The target was the archaeal protein eS17, a component of the small ribosomal subunit.

Target sequence: MGKVRPRLVKRAAEQMVEKHPAKFSEEFGNNKKSVSALLEVPSKRVRNMIAGYTTRLVKQDKRKQQ

The starting binder was a nanobody of 124 residues: QVQLQESGGGLVQAGGSLKLSCTASGLTVIINPMGWFRQIARKKREFVASINVLLDSINYLDSVKGRFIISRDDAKNTLYLQMNSLKPEDTAVYYCAARRALDDSTREEDFKYWGQGTQVTVSS

In silico complex, binder last:
Amino acid sequence: MGKVRPRLVKRAAEQMVEKHPAKFSEEFGNNKKSVSALLEVPSKRVRNMIAGYTTRLVKQDKRKQQ
Amino acid sequence: QVQLQESGGGLVQAGGSLKLSCTASGLTVIINPMGWFRQIARKKREFVASINVLLDSINYLDSVKGRFIISRDDAKNTLYLQMNSLKPEDTAVYYCAARRALDDSTREEDFKYWGQGTQVTVSS
């Protein structure tokens, strides 16, 4: 995997939050750990990109509930 | 705890069809790479088919292309293998397998989680 597509990052994050909502929060540090527990990715950069997206998704979900 | 449980094996005549199922727990079929391997008597397990949803990738053993179709049901967390136009040489124990690493490997040693297998017997 020489190149990580934004669509891959988005798809992974969406599925992780949808399937495991209790494992994700507004805290990036927590979400890094949860991503690593669910999937071994090629690099820390890829893990961080997915975790960042999960953080954004959780924050968006909470705003919608307000 | 990861658990994979196969079903759907049996005895079928050559030219017939079978559909195998693999129900997963502890893994998610749409997140984790998954596949099917088979063990023909006294031989090493060989790769049959794999699906990696995150990479939009499906791979098949050349000898089963066009006859076997891998698929999944995300709601049931279940992987399928539709086997058509079966031949006696397809007789084997079929195993569901899974891994956490996100790449397109089809190597047996890269799959960490395995079911107990289901027997498929194709008679002539």

Residues are numbered sequentially along each chain, with no antibody numbering scheme. The site on the target comprised the helical residues L8, R11, A12, Q15, M16, K19, A37 and L38, and the loop residues H20, L39, E40, V41 and P42. It offered hydrophobic side chains flanked by charged ones, and all three of the nanobody's binding loops, CDR1 to CDR3, reached it. All structures and outcomes here were computed, not measured, and real binding may differ.

## Variant 1: A101L

Under A101L, predicted binding to the target was about the same as for the starting design. In CDR3, A101 only grazed the target's E40, whereas leucine rested against it. Extra hydrocarbon beside a charged residue apparently offered little, and the change was not kept.

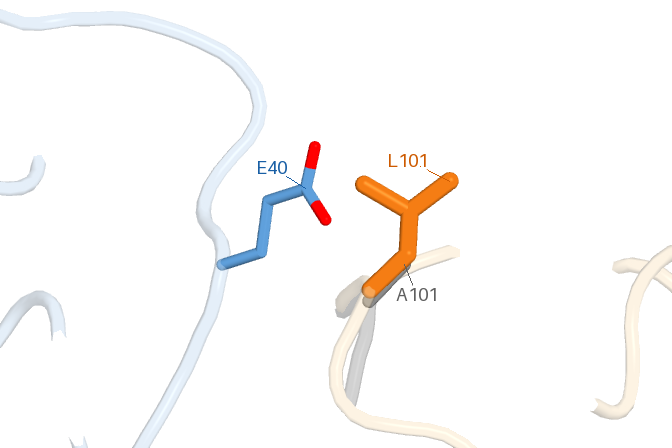
A101L beside target E40, with the old side chain in gray, the new one in orange and the target in blue. These views use one predicted model apiece and draw its polar contacts as dashes; the text counts only contacts that most of the models share.

## Variant 2: L102N

Predicted affinity after L102N stood far below that of the starting design. L102, in CDR3, lay against the target's L8 and L39 and shared a backbone-to-backbone hydrogen bond with its E40. With asparagine, the binder could not be placed reliably. A polar amide probably made a poor partner for the target's leucines, and L102 stayed.

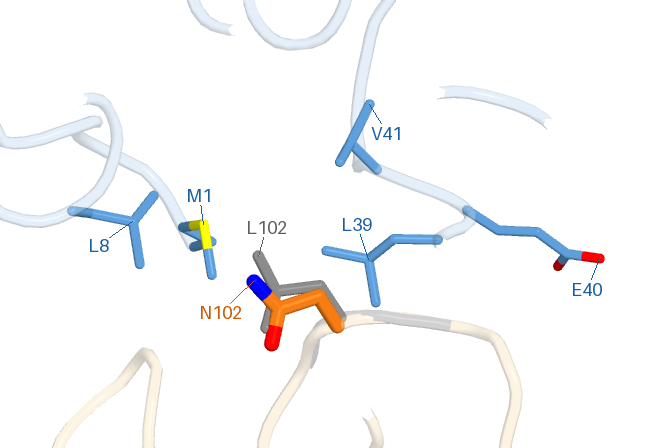
L102N laid onto the earlier design's pose, with target L8, L39, E40 and V41.

## Variant 3: L102G

Relative to the starting design, L102G was predicted to strongly disfavor complex formation, and it was dropped. No dependable binding arrangement emerged. Glycine could in principle still form the backbone bond to target E40, so the likely losses were the side chain that covered target L8 and L39 and some stiffness in the loop.

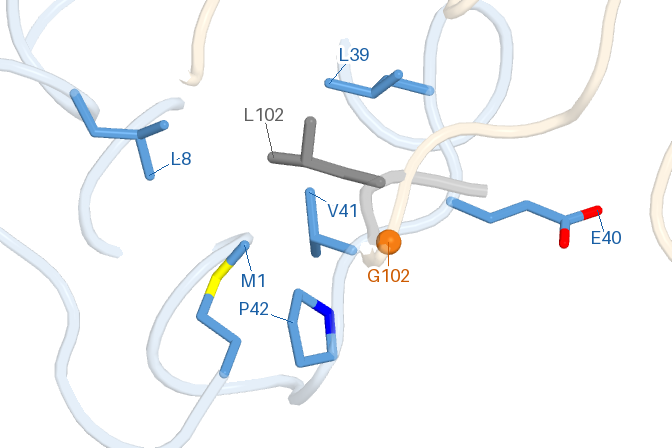
L102G laid onto the earlier design's pose, near target L8 and L39 to P42.

## Variant 4: T28D

The T28D mutant was expected to bind far more avidly than the starting design. In CDR1, T28 touched the target's K19 and hydrogen-bonded to its H20. Aspartate kept these interactions and also settled against H20, while the binder's framework residue D74 gained a backbone hydrogen bond to K19. A negative charge plausibly suited this lysine and histidine patch. This variant became the best design so far.

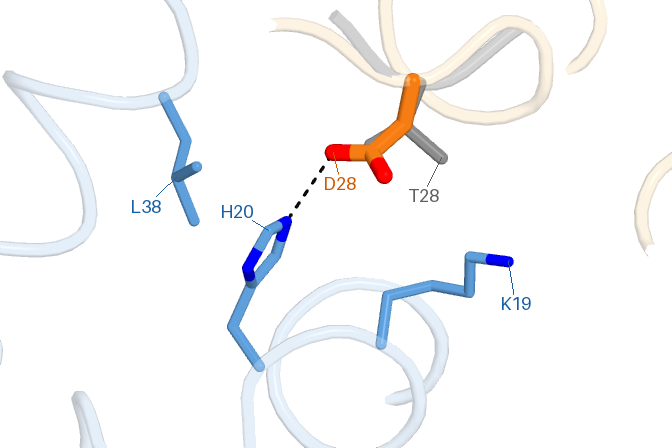
T28D with target K19, H20 and L38.

## Variant 5: N32V

Under N32V, modelled binding was far worse than for the best design so far. N32, in CDR1, hydrogen-bonded to the backbone of target L38. Valine, whose side chain cannot make that bond, merely brushed target L38 and L39. A new salt bridge between binder K112 and target E40 apparently could not compensate, and N32 was retained.

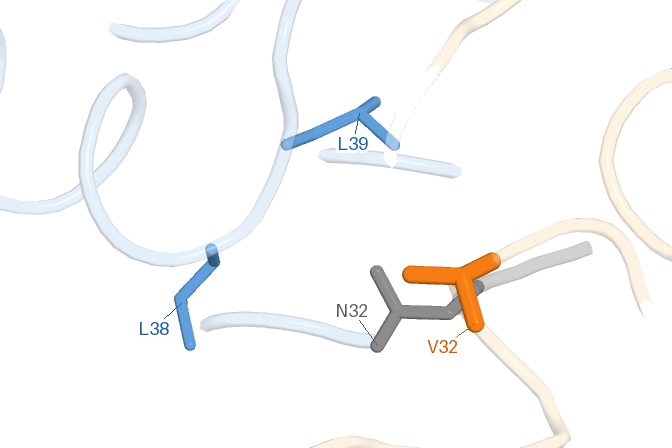
N32V with target L38 and L39.

## Variant 6: P33Y

Computed affinity after P33Y fell far below that of the best design so far. P33, in CDR1, had no consistent contact with the target, and the tyrosine variant had no trustworthy placement. The contacts did not explain the loss, though proline may have shaped the loop carrying the binder's I31 and N32. The change was discarded.

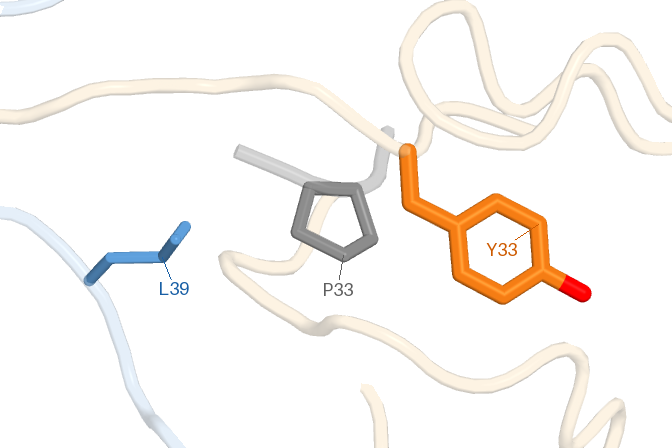
P33Y with target L39.

## Variant 7: P33A

Relative to the best design so far, P33A was predicted to make complex formation much less favorable, and it was not kept. Alanine, like proline, made no lasting target contact, but its CDR1 neighbors shifted. Binder I30 gained contact with target M16 and H20 and a backbone bond with target L38. Meanwhile, binder D28 lost its hold on H20, and binder I31 lost contact with target Q15. Since both a small and a large replacement did badly, proline's constraint on the backbone seemed more important than size.

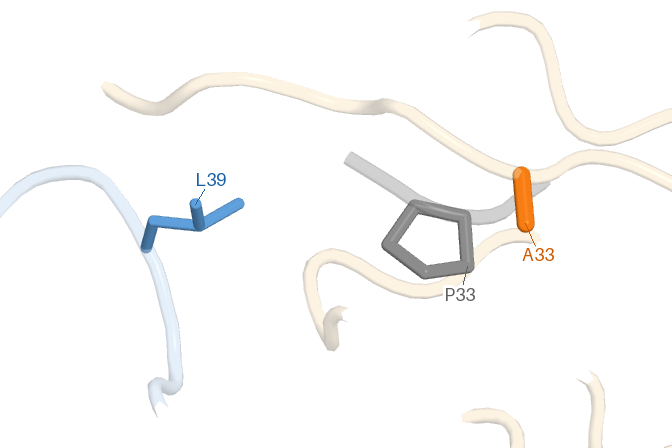
P33A with target L39.

## Variant 8: L102D

The L102D mutant was expected to bind far less avidly than the best design so far. Leucine's fit against target L8 and L39 gave way to an uncertain binding geometry. Burying a carboxylate among leucines is costly, and target E40 may have repelled it. Loss of the hydrophobic side chain was the simplest explanation shared with asparagine and glycine. L102 stayed.

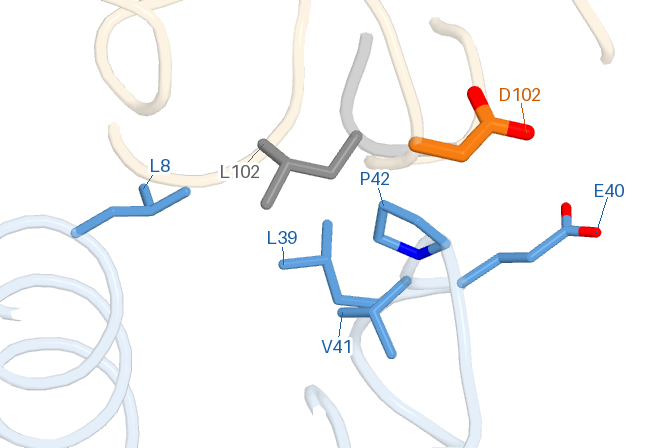
L102D laid onto the earlier design's pose, with target L8 and L39 to P42.

## Variant 9: D104S

Under D104S, predicted binding was essentially unaffected. Neither aspartate nor serine at this CDR3 position held a contact with the target. Binder L102 picked up contact with target V41 without evident benefit, and the best design so far still carried T28D alone.

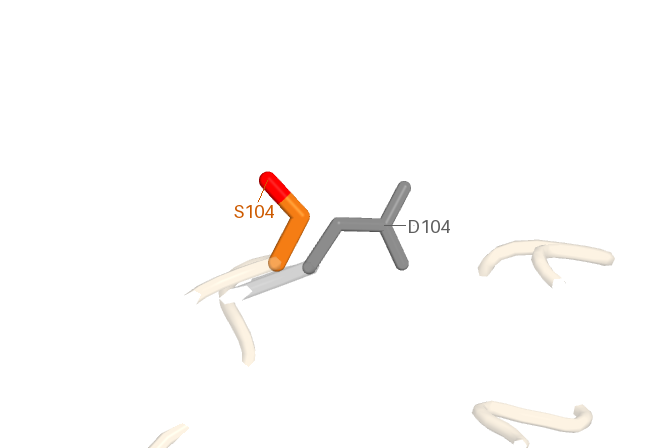
D104S, with no target residue close enough to be drawn.

## Variant 10: A101L

Modelled affinity after A101L, now made alongside T28D, stood about level with that of the best design so far. Here alanine already lay against target E40, and leucine did the same. The larger side chain found no new partner and was not carried forward.

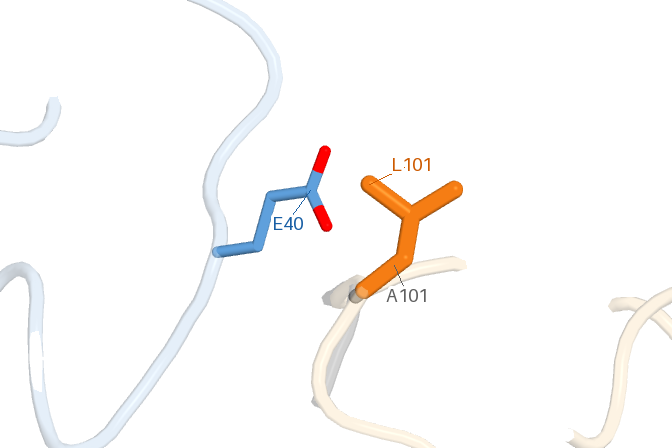
A101L with target E40.

## Variant 11: A101S

Relative to the best design so far, A101S was predicted to leave complex formation largely unaffected. Serine only skimmed target E40, where alanine had made fuller contact. With alanine, leucine and serine faring alike, this side-chain contact appeared to matter little. A101 remained.

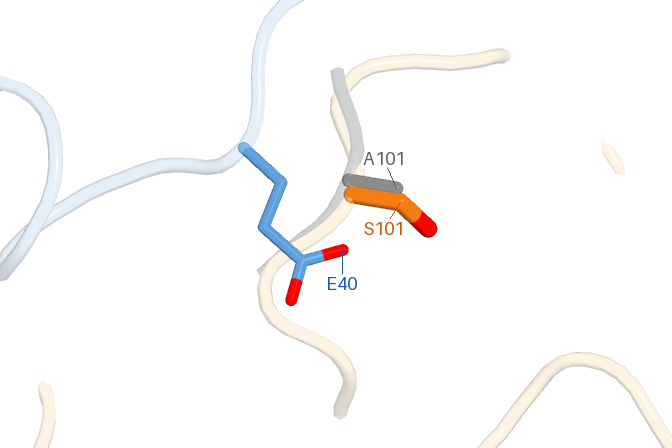
A101S with target E40.

## Variant 12: I30T

The I30T mutant was expected to bind less avidly than the best design so far. In CDR1, I30 leaned on target Q15; threonine kept that contact, added a hydrogen bond to Q15 and reached target K19. Binder L54 and L102 also gained contact with target Q15 and V41, respectively. However, the backbone hydrogen bonds linking binder D74 to target K19 and binder L102 to target E40 disappeared. Those losses, or the cost of taking a hydroxyl out of water, may have outweighed the gains. I30 was kept.

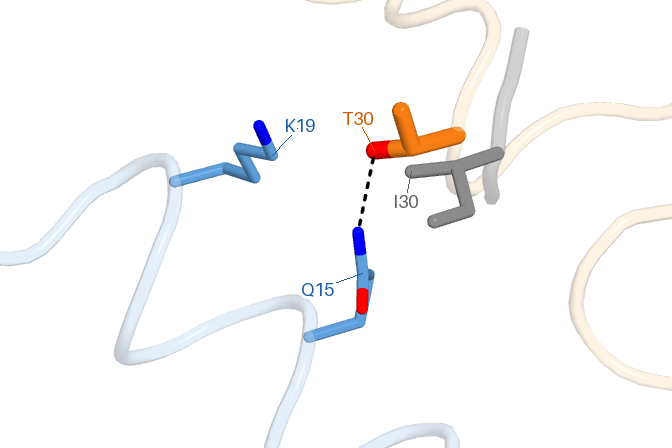
I30T with target Q15 and K19.

## Variant 13: D103S

Under D103S, predicted binding was better than for the best design so far. Neither residue at this CDR3 position made a persistent target contact, so the contacts gave no explanation. Removing a negative charge may have eased repulsion from target E40 or helped the loop present the binder's L102. D103S joined T28D in the best design so far.

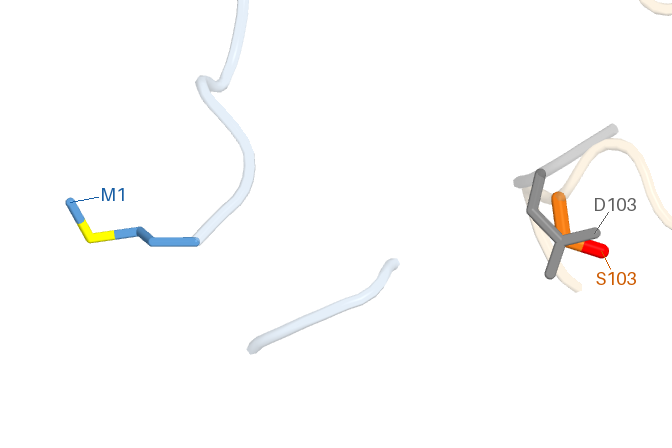
D103S with target M1.

## Variant 14: L102G

Computed affinity after L102G, this time next to S103, stood far below that of the best design so far. Leucine had still been covering target L8 and L39 and bonding to the backbone of target E40, while glycine again left the binder's placement unresolved. The neighboring serine evidently did not lessen the need for L102, which was retained.

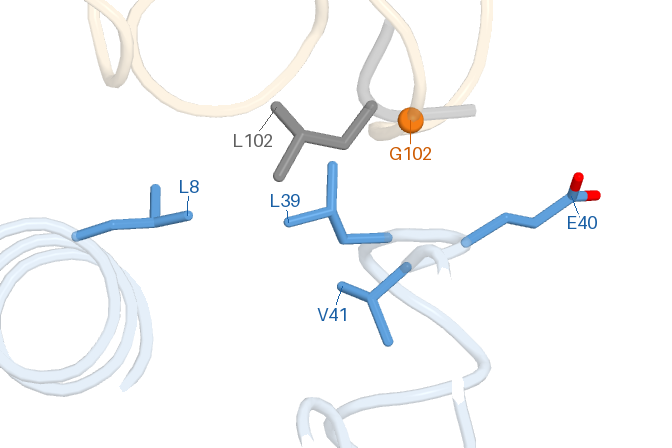
L102G laid onto the earlier design's pose, with target L8, L39, E40 and V41.

## Variant 15: R107D

Relative to the best design so far, R107D left predicted complex formation about as favorable. Neither side chain at this CDR3 position engaged the target steadily. Tolerance of a full charge reversal suggested that the effect of D103S was local and not a matter of the loop's net charge. The change was not kept.

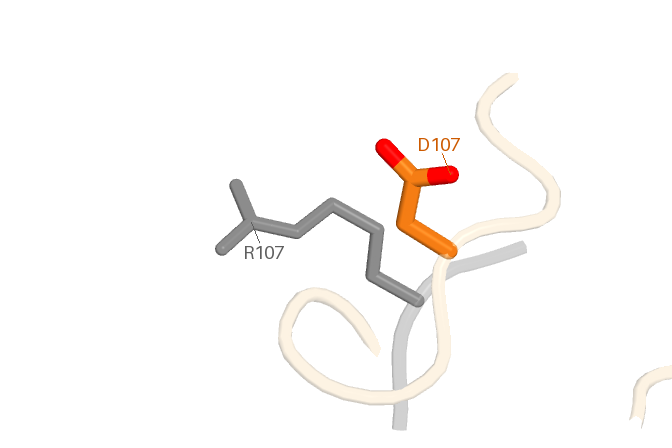
R107D, with no target residue near enough to be drawn.

## Variant 16: N52V

The N52V mutant was expected to bind more avidly than the best design so far. Neither asparagine nor valine at this CDR2 position had a stable target contact, leaving the gain unexplained by contacts. Valine may have steadied the adjoining binder residues V53 to D56, which faced target L8, R11 and A12. N52V was carried forward with T28D and D103S.

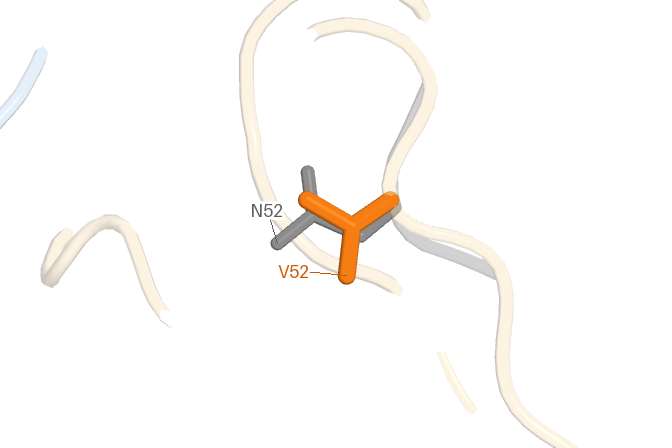
N52V, with no target residue close enough to be drawn.

## Variant 17: D28T

Under D28T, a return to the starting residue, modelled binding was worse than for the best design so far. Threonine kept the hydrogen bond to target H20 and, along with binder I30, gained contact with target K19. It no longer nestled against H20, however, and binder D74 lost its backbone bond to K19. This mirrored T28D and supported a preference for aspartate, which stayed.

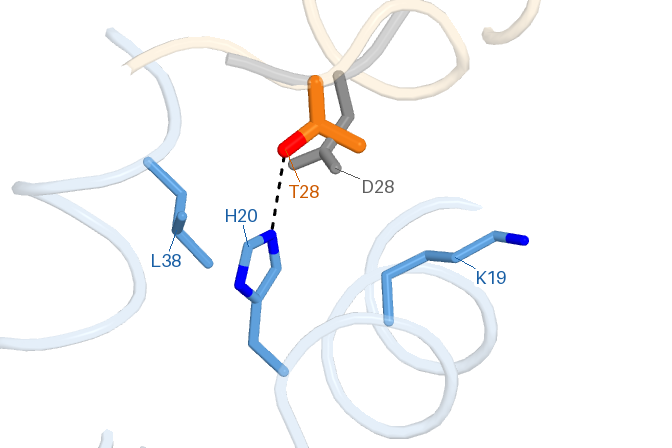
D28T with target K19, H20 and L38.

## Variant 18: V53E

Predicted affinity after V53E stood roughly level with that of the best design so far. In CDR2, glutamate preserved valine's backbone hydrogen bond to target R11 and added a salt bridge to it. Binder D28 gained contact with target K19, while binder D74 lost its bond to that lysine. These shifts may have cancelled, or the salt bridge may have been worth little in competition with water. V53 remained.

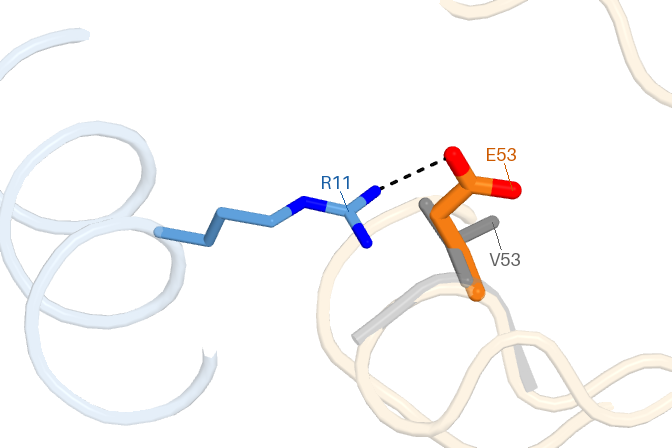
V53E with target R11.

## Variant 19: I31V

Relative to the best design so far, I31V was predicted to strongly disfavor complex formation, and it was dropped. In CDR1, both isoleucine and valine touched target Q15, M16 and L39, although with valine the binder's L55 lost contact with target L8. Valine is one carbon smaller and may have filled the space less snugly, shifting how the binder sat.

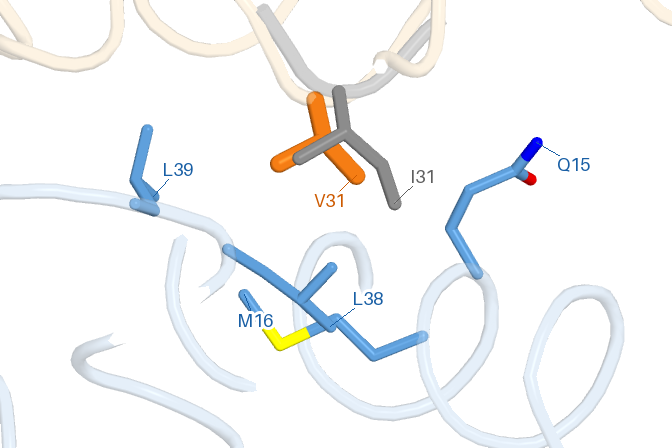
I31V with target Q15, M16, L38 and L39.

## Final design

The best design overall carried T28D, N52V and D103S. It was predicted to bind far better than the starting design, with a confidently modelled interface.

Final sequence: QVQLQESGGGLVQAGGSLKLSCTASGLDVIINPMGWFRQIARKKREFVASIVVLLDSINYLDSVKGRFIISRDDAKNTLYLQMNSLKPEDTAVYYCAARRALSDSTREEDFKYWGQGTQVTVSS

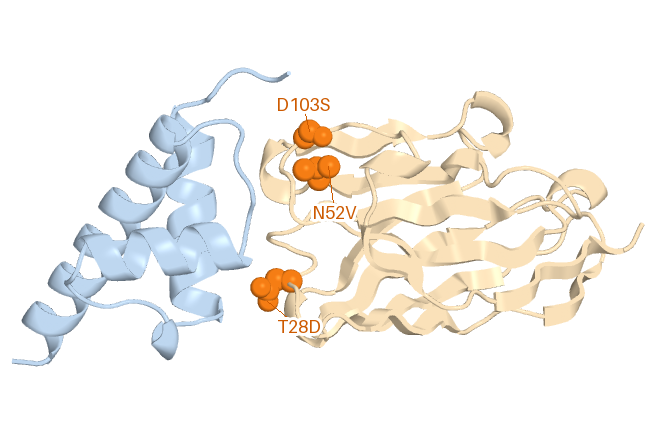
The final complex, with the target in pale blue, the binder in pale orange and the side chains that differ from the start as orange spheres.

## What the predictions favored

The predictions favored large aliphatic side chains around the target's L39: binder I31, which also met target Q15 and M16, and binder L102, which also met target L8. Around these, they preferred aspartate at binder position 28 beside target H20, isoleucine over threonine at 30, asparagine at 32 to bond with the backbone of target L38, and proline at 33, probably for loop shape. Valine at 52 and serine at 103 helped without steady target contact.

The modelled interface also included binder L54 and L55 against the target helix bearing L8, R11 and A12, a salt bridge from binder D56 to target R11, and hydrogen bonds from binder R100 to the target backbone at A37 and E40. These binder positions were not varied, so their preferences remained untested.

The changes tried at binder positions 53, 101, 104 and 107 made little predicted difference, even when they added a contact. The changes to avoid, by these predictions, were a polar residue or glycine at 102, a shorter side chain at 31, loss of the hydrogen-bonding amide at 32, replacement of P33, and threonine at 28 or 30.